# Designing a minibinder against a cytochrome c domain-containing protein

The target is a cytochrome c domain-containing protein from Gammaproteobacteria.

Target sequence: MNRIVTRMTRFAAWVMACGLISISAYAGNTYEGYALFNQSCFLCHGADGKGSGPLAKKLDVSPADLTDGDGSVSDISDRQLFGMIQGTVKHGSGTSAMPQWGLAMPGNQIESIVSFIRFLQKSKHPLLGDPRVGKRVYEDNCAACHGRSGKGDGPLAEVLDLKAMDHTNGAELNKHPNSHLIEIVTFGTPGKSLMPGWKEMLTQDEIIGVISYLRLLPNY

Starting binder sequence: MPEPTITELERLAPMLEVLLAQAKQDPSSKTARKLIRATIKVYPSLFDSDGIDVDDDDDEDGDDALYEAAEAGLERIRERLAAAR

In silico complex, binder last:
């Protein structure tokens, strides 16, 4: 009885510790947040999050500017923003027109939307292409070197003894305008690295799509 | 009036789903009532709005008919989305 209780106690503590370690690493997936935002938030907030979505006026709603205009959202914590989306924290006056998304979304999806809203506030470059197209292009062509998560740890990078760029640092990506990333993907970096040019393999929509996806690889 | 695109239907469905869930949990919800009425007003071809005053946000006597129309409209949206796949 004591050995069984001791094993269960050690197992339970080990499971609790593993669960705690993994929680903050999944605080949000910015790409998933983009997809959810585009599906559920776009009609009112618009693609840029400024509150001028295509149905805002027609639905007689005045959505907040999520990019730090009127009613600054950048000054509230991620937990307050999470609660406002979930519907557990009041959003201004008692006439809020924002649905209680916690009734339709698990918390990890709301965390992903928060990550995308923080992307809208922190990114210095617009998404010129479709990140959904970009995700497919990246998985098919780029992940072998750059890794599925963009860490530069793809299996071909190891086999070829290459340093593939790590795309998971949003501040580092912000240093590169879209035109520079388009040039790198289109022509590669001959004489500097083994990054190939993709002009003959990818359409322009696919190139701008993958660049848009790259900007969503960091967590924000 | 042009028919909604598939993309518009893909965005309307989750909004209606959450609003109907909110109304089921709190039937007095002004948010759910206001947004559902406004949606019916914007997309009259998706809903059977007979007997619904889409311009009266405070008409509590019509709430059952409003939510029934929204549920039927959501089902029509789901059918169109399934057919498009």
């Amino acid at each position: 009885m004591n050995r069984i209780v001791t094993r269960m106690t050690r197992f339970a503590a080990w499971v609790m510790a593993c669960g705690l370690i993994s929680i903050s690493a999944y605080a949000g997936n910015t790409y998933e947040g983009y997809a959810l935002f585009n599906q559920s938030c776009f009609l009112c907030h618009g693609a840029d999050g400024k509150g001028s979505g295509p149905l805002a006026k027609k639905l007689d709603v005045s959505p907040a500017d999520l990019t730090d205009g009127d009613g600054s959202v950048s000054d509230i914590s991620d937990r307050q923003l999470f609660g406002m989306i979930q519907g557990t924290v009041k959003h201004g006056s008692g006439t809020s027109a924002m649905p209680q998304w916690g009734l339709a979304m698990p918390g990890n999806q709301i965390e992903s939307i928060v990550s995308f809203i923080r992307f809208l506030q922190k990114s210095k470059h617009p998404l010129l292409g479709d990140p959904r197209v970009g995700k497919r292009v990246y998985e098919d062509n780029c992940a072998a070197c750059h890794g599925r998560s963009g860490k530069g740890d793809g299996p071909l990078a190891e086999v070829l003894d290459l340093k593939a760029m790590d795309h998971t640092n949003g501040a580092e990506l912000n240093k590169h305008p879209n035109s520079h990333l388009i040039e790198i993907v289109t022509f590669g970096t001959p004489g500097k690295s083994l990054m190939p040019g993709w002009k003959e393999m990818l359409t322009q929509d696919e190139i701008i799509g993958v660049i848009s996806y790259l900007r969503l690889l960091p967590n924000y | 009036m042009p028919e909604p695109t598939i993309t518009e239907l893909e965005r309307l469905a989750p909004m209606l789903e959450v609003l109907l869930a909110q109304a089921k949990q709190d039937p007095s919800s002004k948010t759910a009532r206001k947004l559902i009425r406004a949606t019916i007003k914007v997309y009259p071809s998706l809903f059977d709005s007979d007997g619904i005053d889409v311009d009266d946000d405070d008409d509590e006597d019509g709430d059952d008919a409003l939510y029934e129309a929204a549920e039927a409209g959501l089902e029509r949206i789901r059918e169109r989305l399934a057919a498009a796949r």

All structures and binding outcomes here are computed predictions, not measurements.

## The first helix

Q: Do Arg11 to Gln and Gln22 to Phe make the starting design a weaker binder?

A: Yes, a far weaker one in the prediction. Originally, Arg11 hydrogen-bonds to target Asn38, and Gln22 to the backbone of target Gln100. The variant has no reliable placement on the target. Phenylalanine's side chain cannot donate a hydrogen bond, but either substitution could be responsible. The start remains the working design.

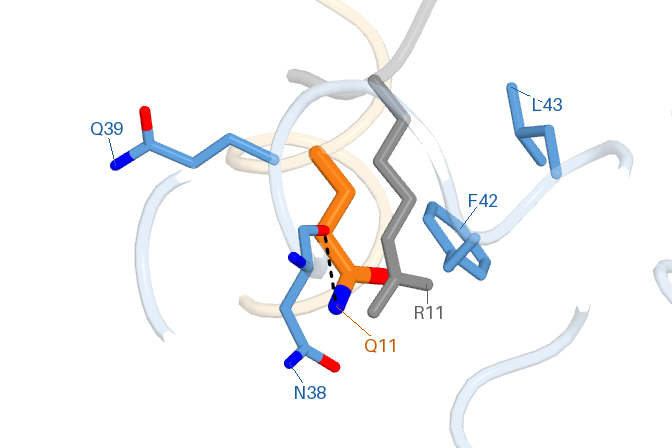
Arg11 to Gln, with the old side chain gray, the new one orange, and target Asn38, Gln39, Phe42 and Leu43 blue. Only one of the repeated predictions is pictured each time, with dashes for its possible hydrogen bonds; the text goes by what most predictions agree on, which may be fewer bonds.

Q: Is a design with Met15 to Trp, Gln22 to His and Gln25 to Leu predicted to bind more strongly?

A: No, it appears to bind much more weakly. Met15 only grazes target Leu59 and Trp101, while Gln22 and Gln25 lie by target Gln100 and Leu103. Tryptophan may be too bulky, but the new complex is too uncertain to show a cause. None is kept.

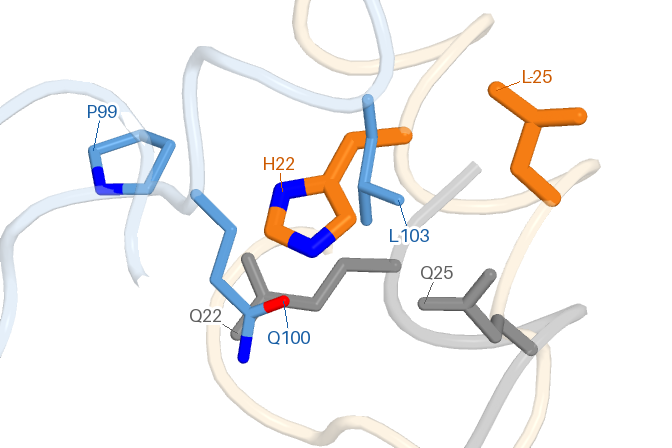
Gln22 to His and Gln25 to Leu, beside target Pro99, Gln100 and Leu103.

## The second helix

Q: Can Lys34 to Glu and Leu35 to Asp be regarded as beneficial for engaging the target?

A: No, they are predicted to be inconsequential. The salt bridge from Lys34 to target Asp60 disappears, as does Leu35's contact with target Pro99. However, Asp35 hydrogen-bonds to target Ser96, and binder Met15 and Val42 meet target Leu55, which may compensate. The working design is unchanged.

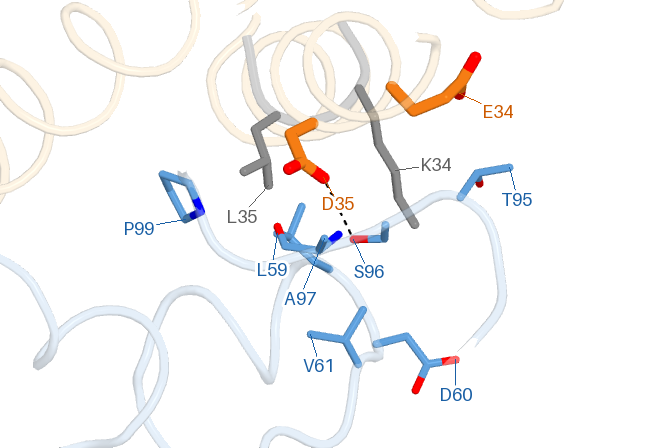
Lys34 to Glu and Leu35 to Asp, near target Asp60, Thr95, Ser96 and Pro99.

## Around target Asn38 and Leu43

Q: Do Glu10 to Phe, Arg11 to Lys and Leu12 to Arg weaken or strengthen the association?

A: They greatly weaken the predicted association. This turn of the first helix originally faces target Asn38, Gln39 and Leu43, and the variant finds no dependable fit. Keeping a positive charge at binder position 11 is evidently not enough in this combination, which is dropped.

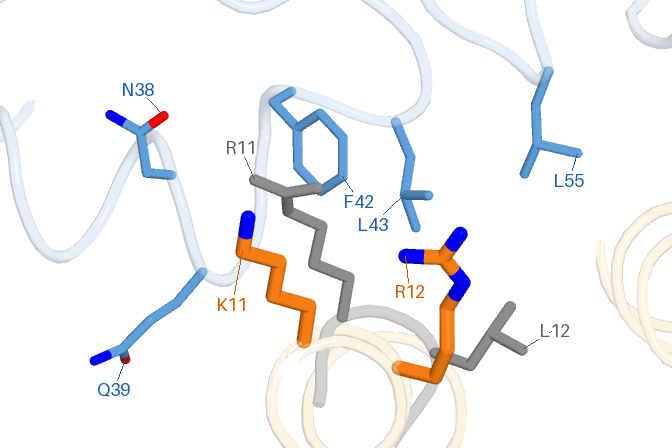
Arg11 to Lys and Leu12 to Arg, with target Asn38, Leu43 and Leu55.

Q: Do Arg11 to Phe, Leu35 to Thr and Thr39 to Ser weaken or strengthen binding?

A: They weaken predicted binding. Phe11 lies against target Leu43, Cys44 and Leu55 but gives up hydrogen bonding to target Asn38. The shorter Thr35 loses target Pro99, while Ser39, like the threonine, only brushes target Leu59. The new hydrophobic contacts apparently fail to cover the losses, so the working design stands.

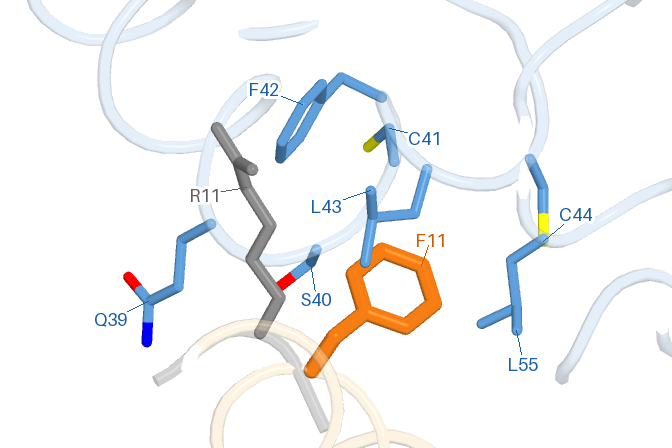
Arg11 to Phe, among target Ser40, Cys41, Leu43, Cys44 and Leu55.

Q: Would Arg11 to Ala, Gln22 to Arg and Val42 to Thr make this a weaker binder?

A: Not weaker, just about equivalent in the prediction. Ala11 loses target Asn38 but still touches target Phe42 and Leu43. Arg22 makes a hydrogen bond to target Gln100, and Thr42 trades target Lys58 for Pro54 and Leu55. Added packing by binder Thr7, Leu12 and Met15 may offset the losses. Nothing carries forward.

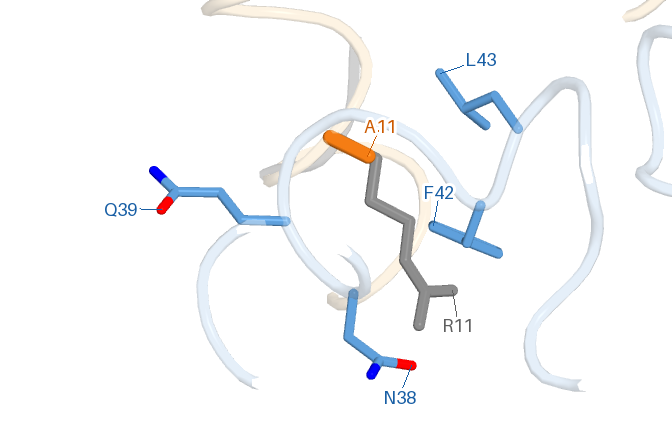
Arg11 to Ala, facing target Asn38, Gln39, Phe42 and Leu43.

Q: Is a design pairing Arg11 to Ala with Ala21 to Leu predicted to bind more strongly?

A: Yes, it appears to. On the first helix, Leu21 rests against target Leu103, which alanine hardly reaches, while Ala11 again keeps target Phe42 and Leu43. The binder also shifts, bringing Leu12 onto target Leu43 and Met15 onto target Leu55 and Trp101. Better hydrophobic packing plausibly explains the gain, though neither substitution is tested alone. This becomes the working design.

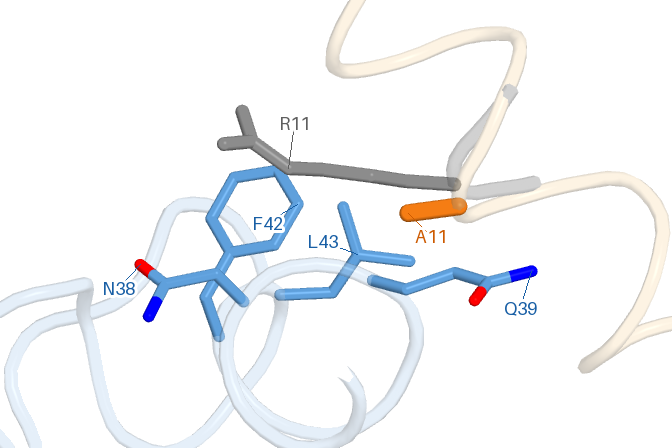
Arg11 to Ala, with target Asn38, Gln39, Phe42 and Leu43.

Q: Can Ala11 to Arg, Pro14 to Ala and Met15 to Leu be regarded as beneficial?

A: Yes, they are predicted to benefit binding. Arg11 regains its hydrogen bonds to target Asn38, now with Leu21 also in the binder. Leu15 keeps target Leu43 and Trp101 but releases target Leu55. Ala14 makes little contact, yet it restores the backbone NH that proline lacks and may steady the helix. All three join the working design.

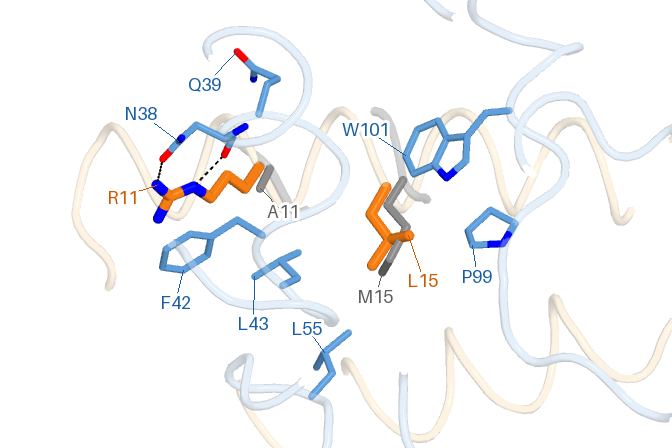
Ala11 to Arg and Met15 to Leu, near target Asn38, Leu43, Leu55 and Trp101.

## Around target Pro99 and Leu103

Q: Do Gln22 to Arg, Leu35 to Ile and Tyr43 to Phe weaken or strengthen the association?

A: They weaken it sharply, as modelled. Arg22 touches target Leu103 but this time makes no hydrogen bond to target Gln100. Ile35 retains target Pro99 while losing target Leu59 and Ala97, perhaps because it branches closer to the backbone. In a binder loop, Phe43 gains target Leu43, apparently too little to compensate. The set is discarded.

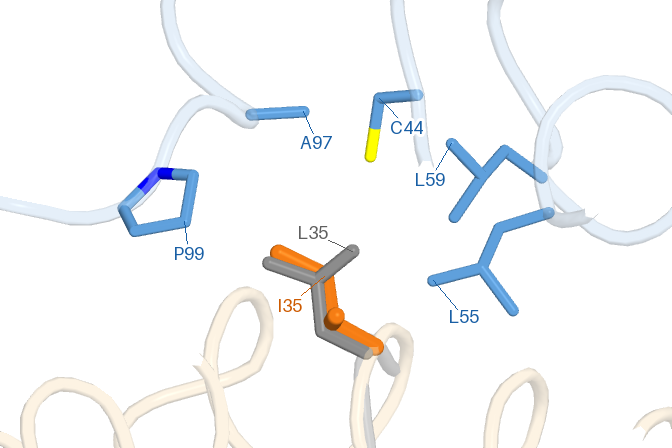
Leu35 to Ile, with target Leu59, Ala97 and Pro99.

Q: Do Leu19 to Gln and Gln25 to Arg weaken or strengthen binding?

A: They weaken computed binding greatly. Leu19, on the first helix, covers target Pro99, whereas Gln19 holds no lasting contact. Arg25 reaches target Leu103, but binder Leu12 leaves target Leu43. Removing a nonpolar partner from the proline ring is a likely cost. Neither is kept.

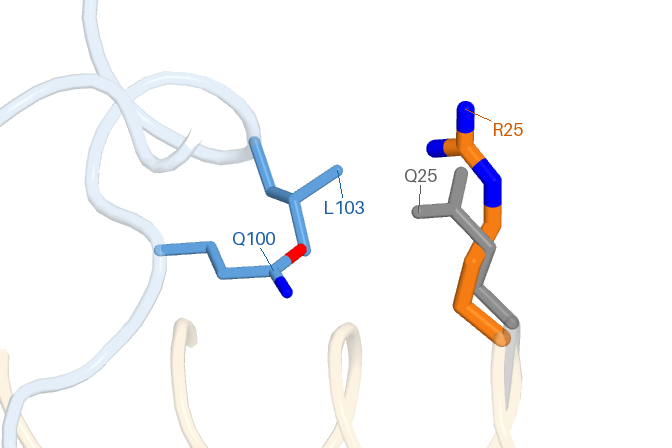
Gln25 to Arg, beside target Gln100 and Leu103.

Q: Might Ala14 to Pro, Leu15 to Phe and Arg80 to Leu make this a weaker binder?

A: Yes, it is predicted to be weaker. Phe15 exchanges target Leu43 and Trp101 for Leu59 and Pro99. Binder Leu35 loses that same proline, suggesting the ring displaces it, and Lys34 loses its salt bridge to target Asp60. Pro14 stays at the margin, and position 80, on the third helix, has no stable contact either way. The working design stands.

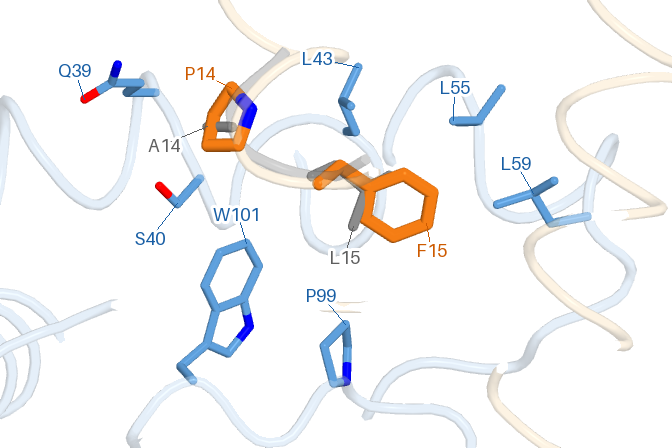
Leu15 to Phe and Ala14 to Pro, near target Leu43, Leu59, Pro99 and Trp101.

Q: Is a design with Ala14 to Val, Val18 to Ala and Val42 to Pro predicted to bind more strongly?

A: No, it appears to bind far more weakly. Val14 gains contact with target Gln39, Ser40 and Trp101, but the small Ala18 no longer reaches target Pro99 or Ala104. Pro42 loses target Leu55 and may distort the end of the second helix. All are dropped.

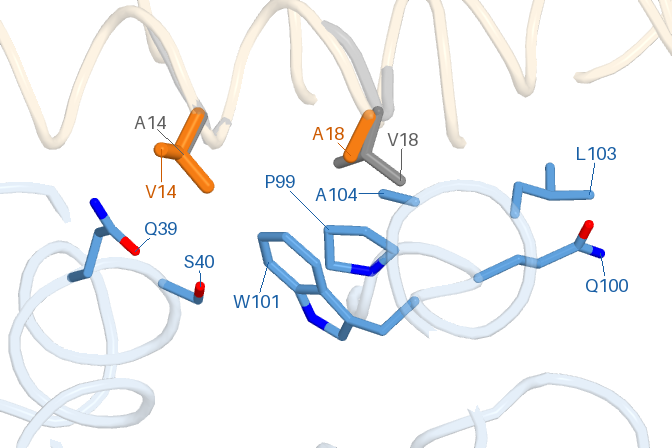
Val18 to Ala and Ala14 to Val, with target Gln39, Pro99, Trp101 and Ala104.

Q: Can Leu19 to Phe and Thr31 to Met be considered helpful for engaging the target?

A: No, they are predicted to be detrimental. Phe19 meets target Pro99 just as leucine does. On the second helix, Met31 touches target Thr95 and Ala97 but lacks threonine's hydroxyl, and the hydrogen bond to the backbone of target Ser96 goes. Binder Lys34 also loses its salt bridge, so the extra bulk seems to cost polar contacts. Neither carries forward.

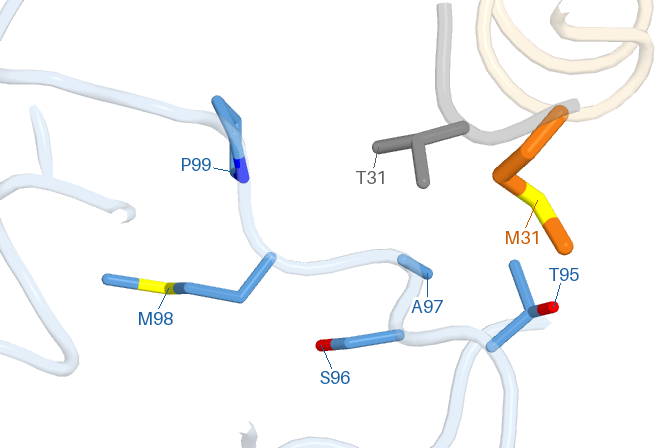
Thr31 to Met, alongside target Thr95, Ser96 and Ala97.

## The early turns of the first helix

Q: Do Leu12 to Val and Ala13 to Glu weaken or strengthen the association?

A: They strengthen the predicted association. The shorter Val12 largely withdraws from target Leu43, and binder Tyr43 now settles against that leucine. Position 13 has no steady contact before or after. Valine may make room for the tyrosine, but the contacts do not clearly explain the gain. Both enter the working design.

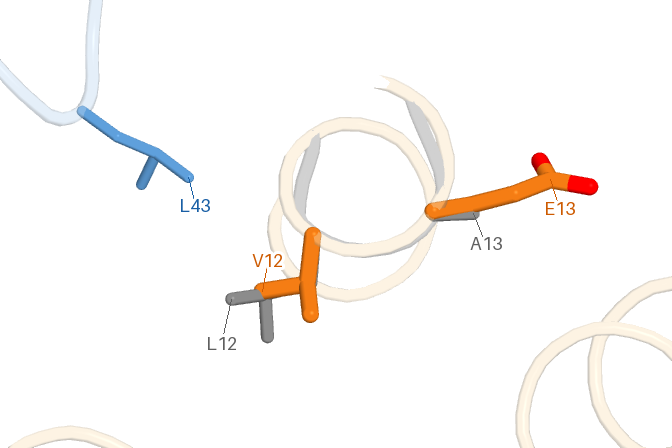
Leu12 to Val and Ala13 to Glu, with target Leu43.

Q: Do Glu10 to Pro and Ala14 to Pro weaken or strengthen binding?

A: They are expected to weaken it severely. Both positions sit by target Gln39 much as before, and elsewhere binder Thr31 loses target Met98. Such small changes hardly explain the drop; prolines a turn apart probably strain the helix. They are not kept.

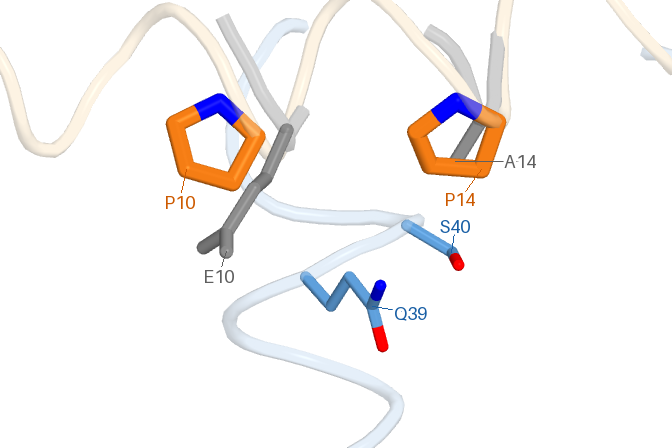
Ala14 to Pro and Glu10 to Pro, beside target Gln39 and Ser40.

Q: Would Val12 to Glu and Asp57 to Glu make this a weaker binder?

A: Yes, a weaker one as modelled. Glu12 puts a charge near hydrophobic target Leu43, and binder Tyr43 loses its contact there. In a binder loop, Glu57 remains a negative charge close to target Asp60. Since that repulsion exists already, position 12 is the likelier cause. The working design is unchanged.

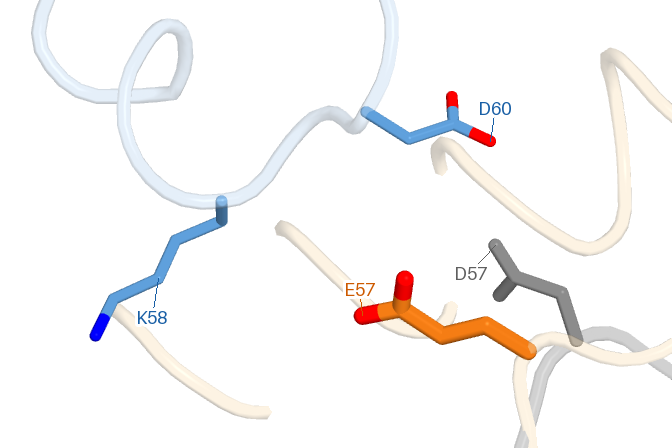
Asp57 to Glu, near target Lys58 and Asp60.

## Across both contacting helices

Q: Is a design with Val18 to Ala, Gln25 to Glu and Thr39 to Tyr predicted to bind more strongly?

A: No, it appears much weaker. Ala18 again loses target Pro99 and Ala104, although binder Leu15 and Leu21 pick them up. Glu25 keeps target Leu103. Tyr39 reaches target Leu43 and Leu55 while binder Leu15 loses the former, possibly through crowding. New contacts seem not to replace the original fit, and the set is dropped.

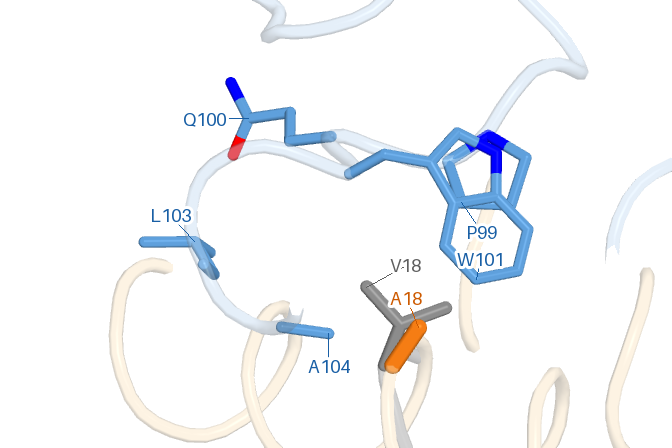
Val18 to Ala, facing target Pro99, Trp101 and Ala104.

Q: Can Gln22 to Phe and Ala38 to Gln be regarded as beneficial?

A: No, they are predicted to be highly detrimental, and no trustworthy complex emerges. Phe22 cannot reproduce glutamine's hydrogen bond to target Gln100, and Gln38 adds polar bulk where alanine skims target Leu55, Lys58 and Leu59. Either could be at fault, and neither is kept.

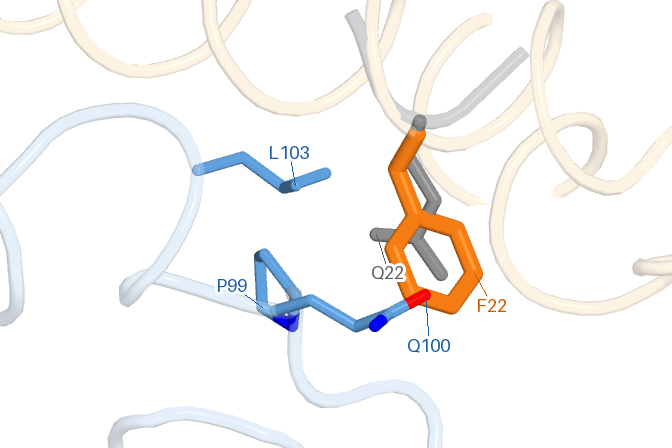
Gln22 to Phe, laid onto the earlier design's pose beside target Pro99, Gln100 and Leu103.

## The whole interface

The best design carries Leu12 to Val, Ala13 to Glu, Pro14 to Ala, Met15 to Leu and Ala21 to Leu. It is predicted to bind far better than the start, with a confidently modelled interface.

Final binder sequence: MPEPTITELERVEALLEVLLLQAKQDPSSKTARKLIRATIKVYPSLFDSDGIDVDDDDDEDGDDALYEAAEAGLERIRERLAAAR

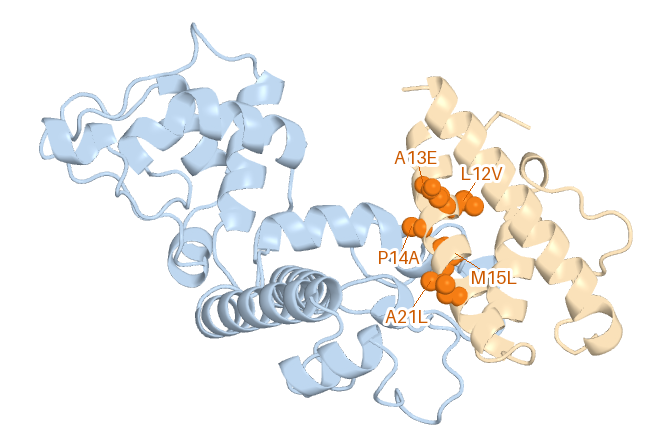
The final complex, with the target pale blue, the binder pale orange and side chains that differ from the start as orange spheres.

The predictions favor medium-sized aliphatic side chains along the binder's first helix: Leu15 against target Leu43 and Trp101, Val18 and Leu19 around target Pro99, and Leu21 against target Leu103. Hydrogen-bond donors flank this strip, Arg11 for target Asn38 and Gln22 for the backbone of target Gln100, although alanine is tolerated at position 11. Small nonpolar residues suit binder positions 12 and 14.

On the second helix and the following loop, they favor Leu35 between target Leu59 and Pro99, Val42 by target Leu55, and Tyr43 on target Leu43. Thr31 lies against target Ala97, and Lys34 offers target Asp60 a positive charge, though its loss can apparently be offset.

Because substitutions come in groups, individual blame is an inference. Still, the predictions disfavor prolines in the binder's contacting helices, aromatic rings at positions 15 and 22, alanine at 18, a polar residue at 19 and a charge at 12.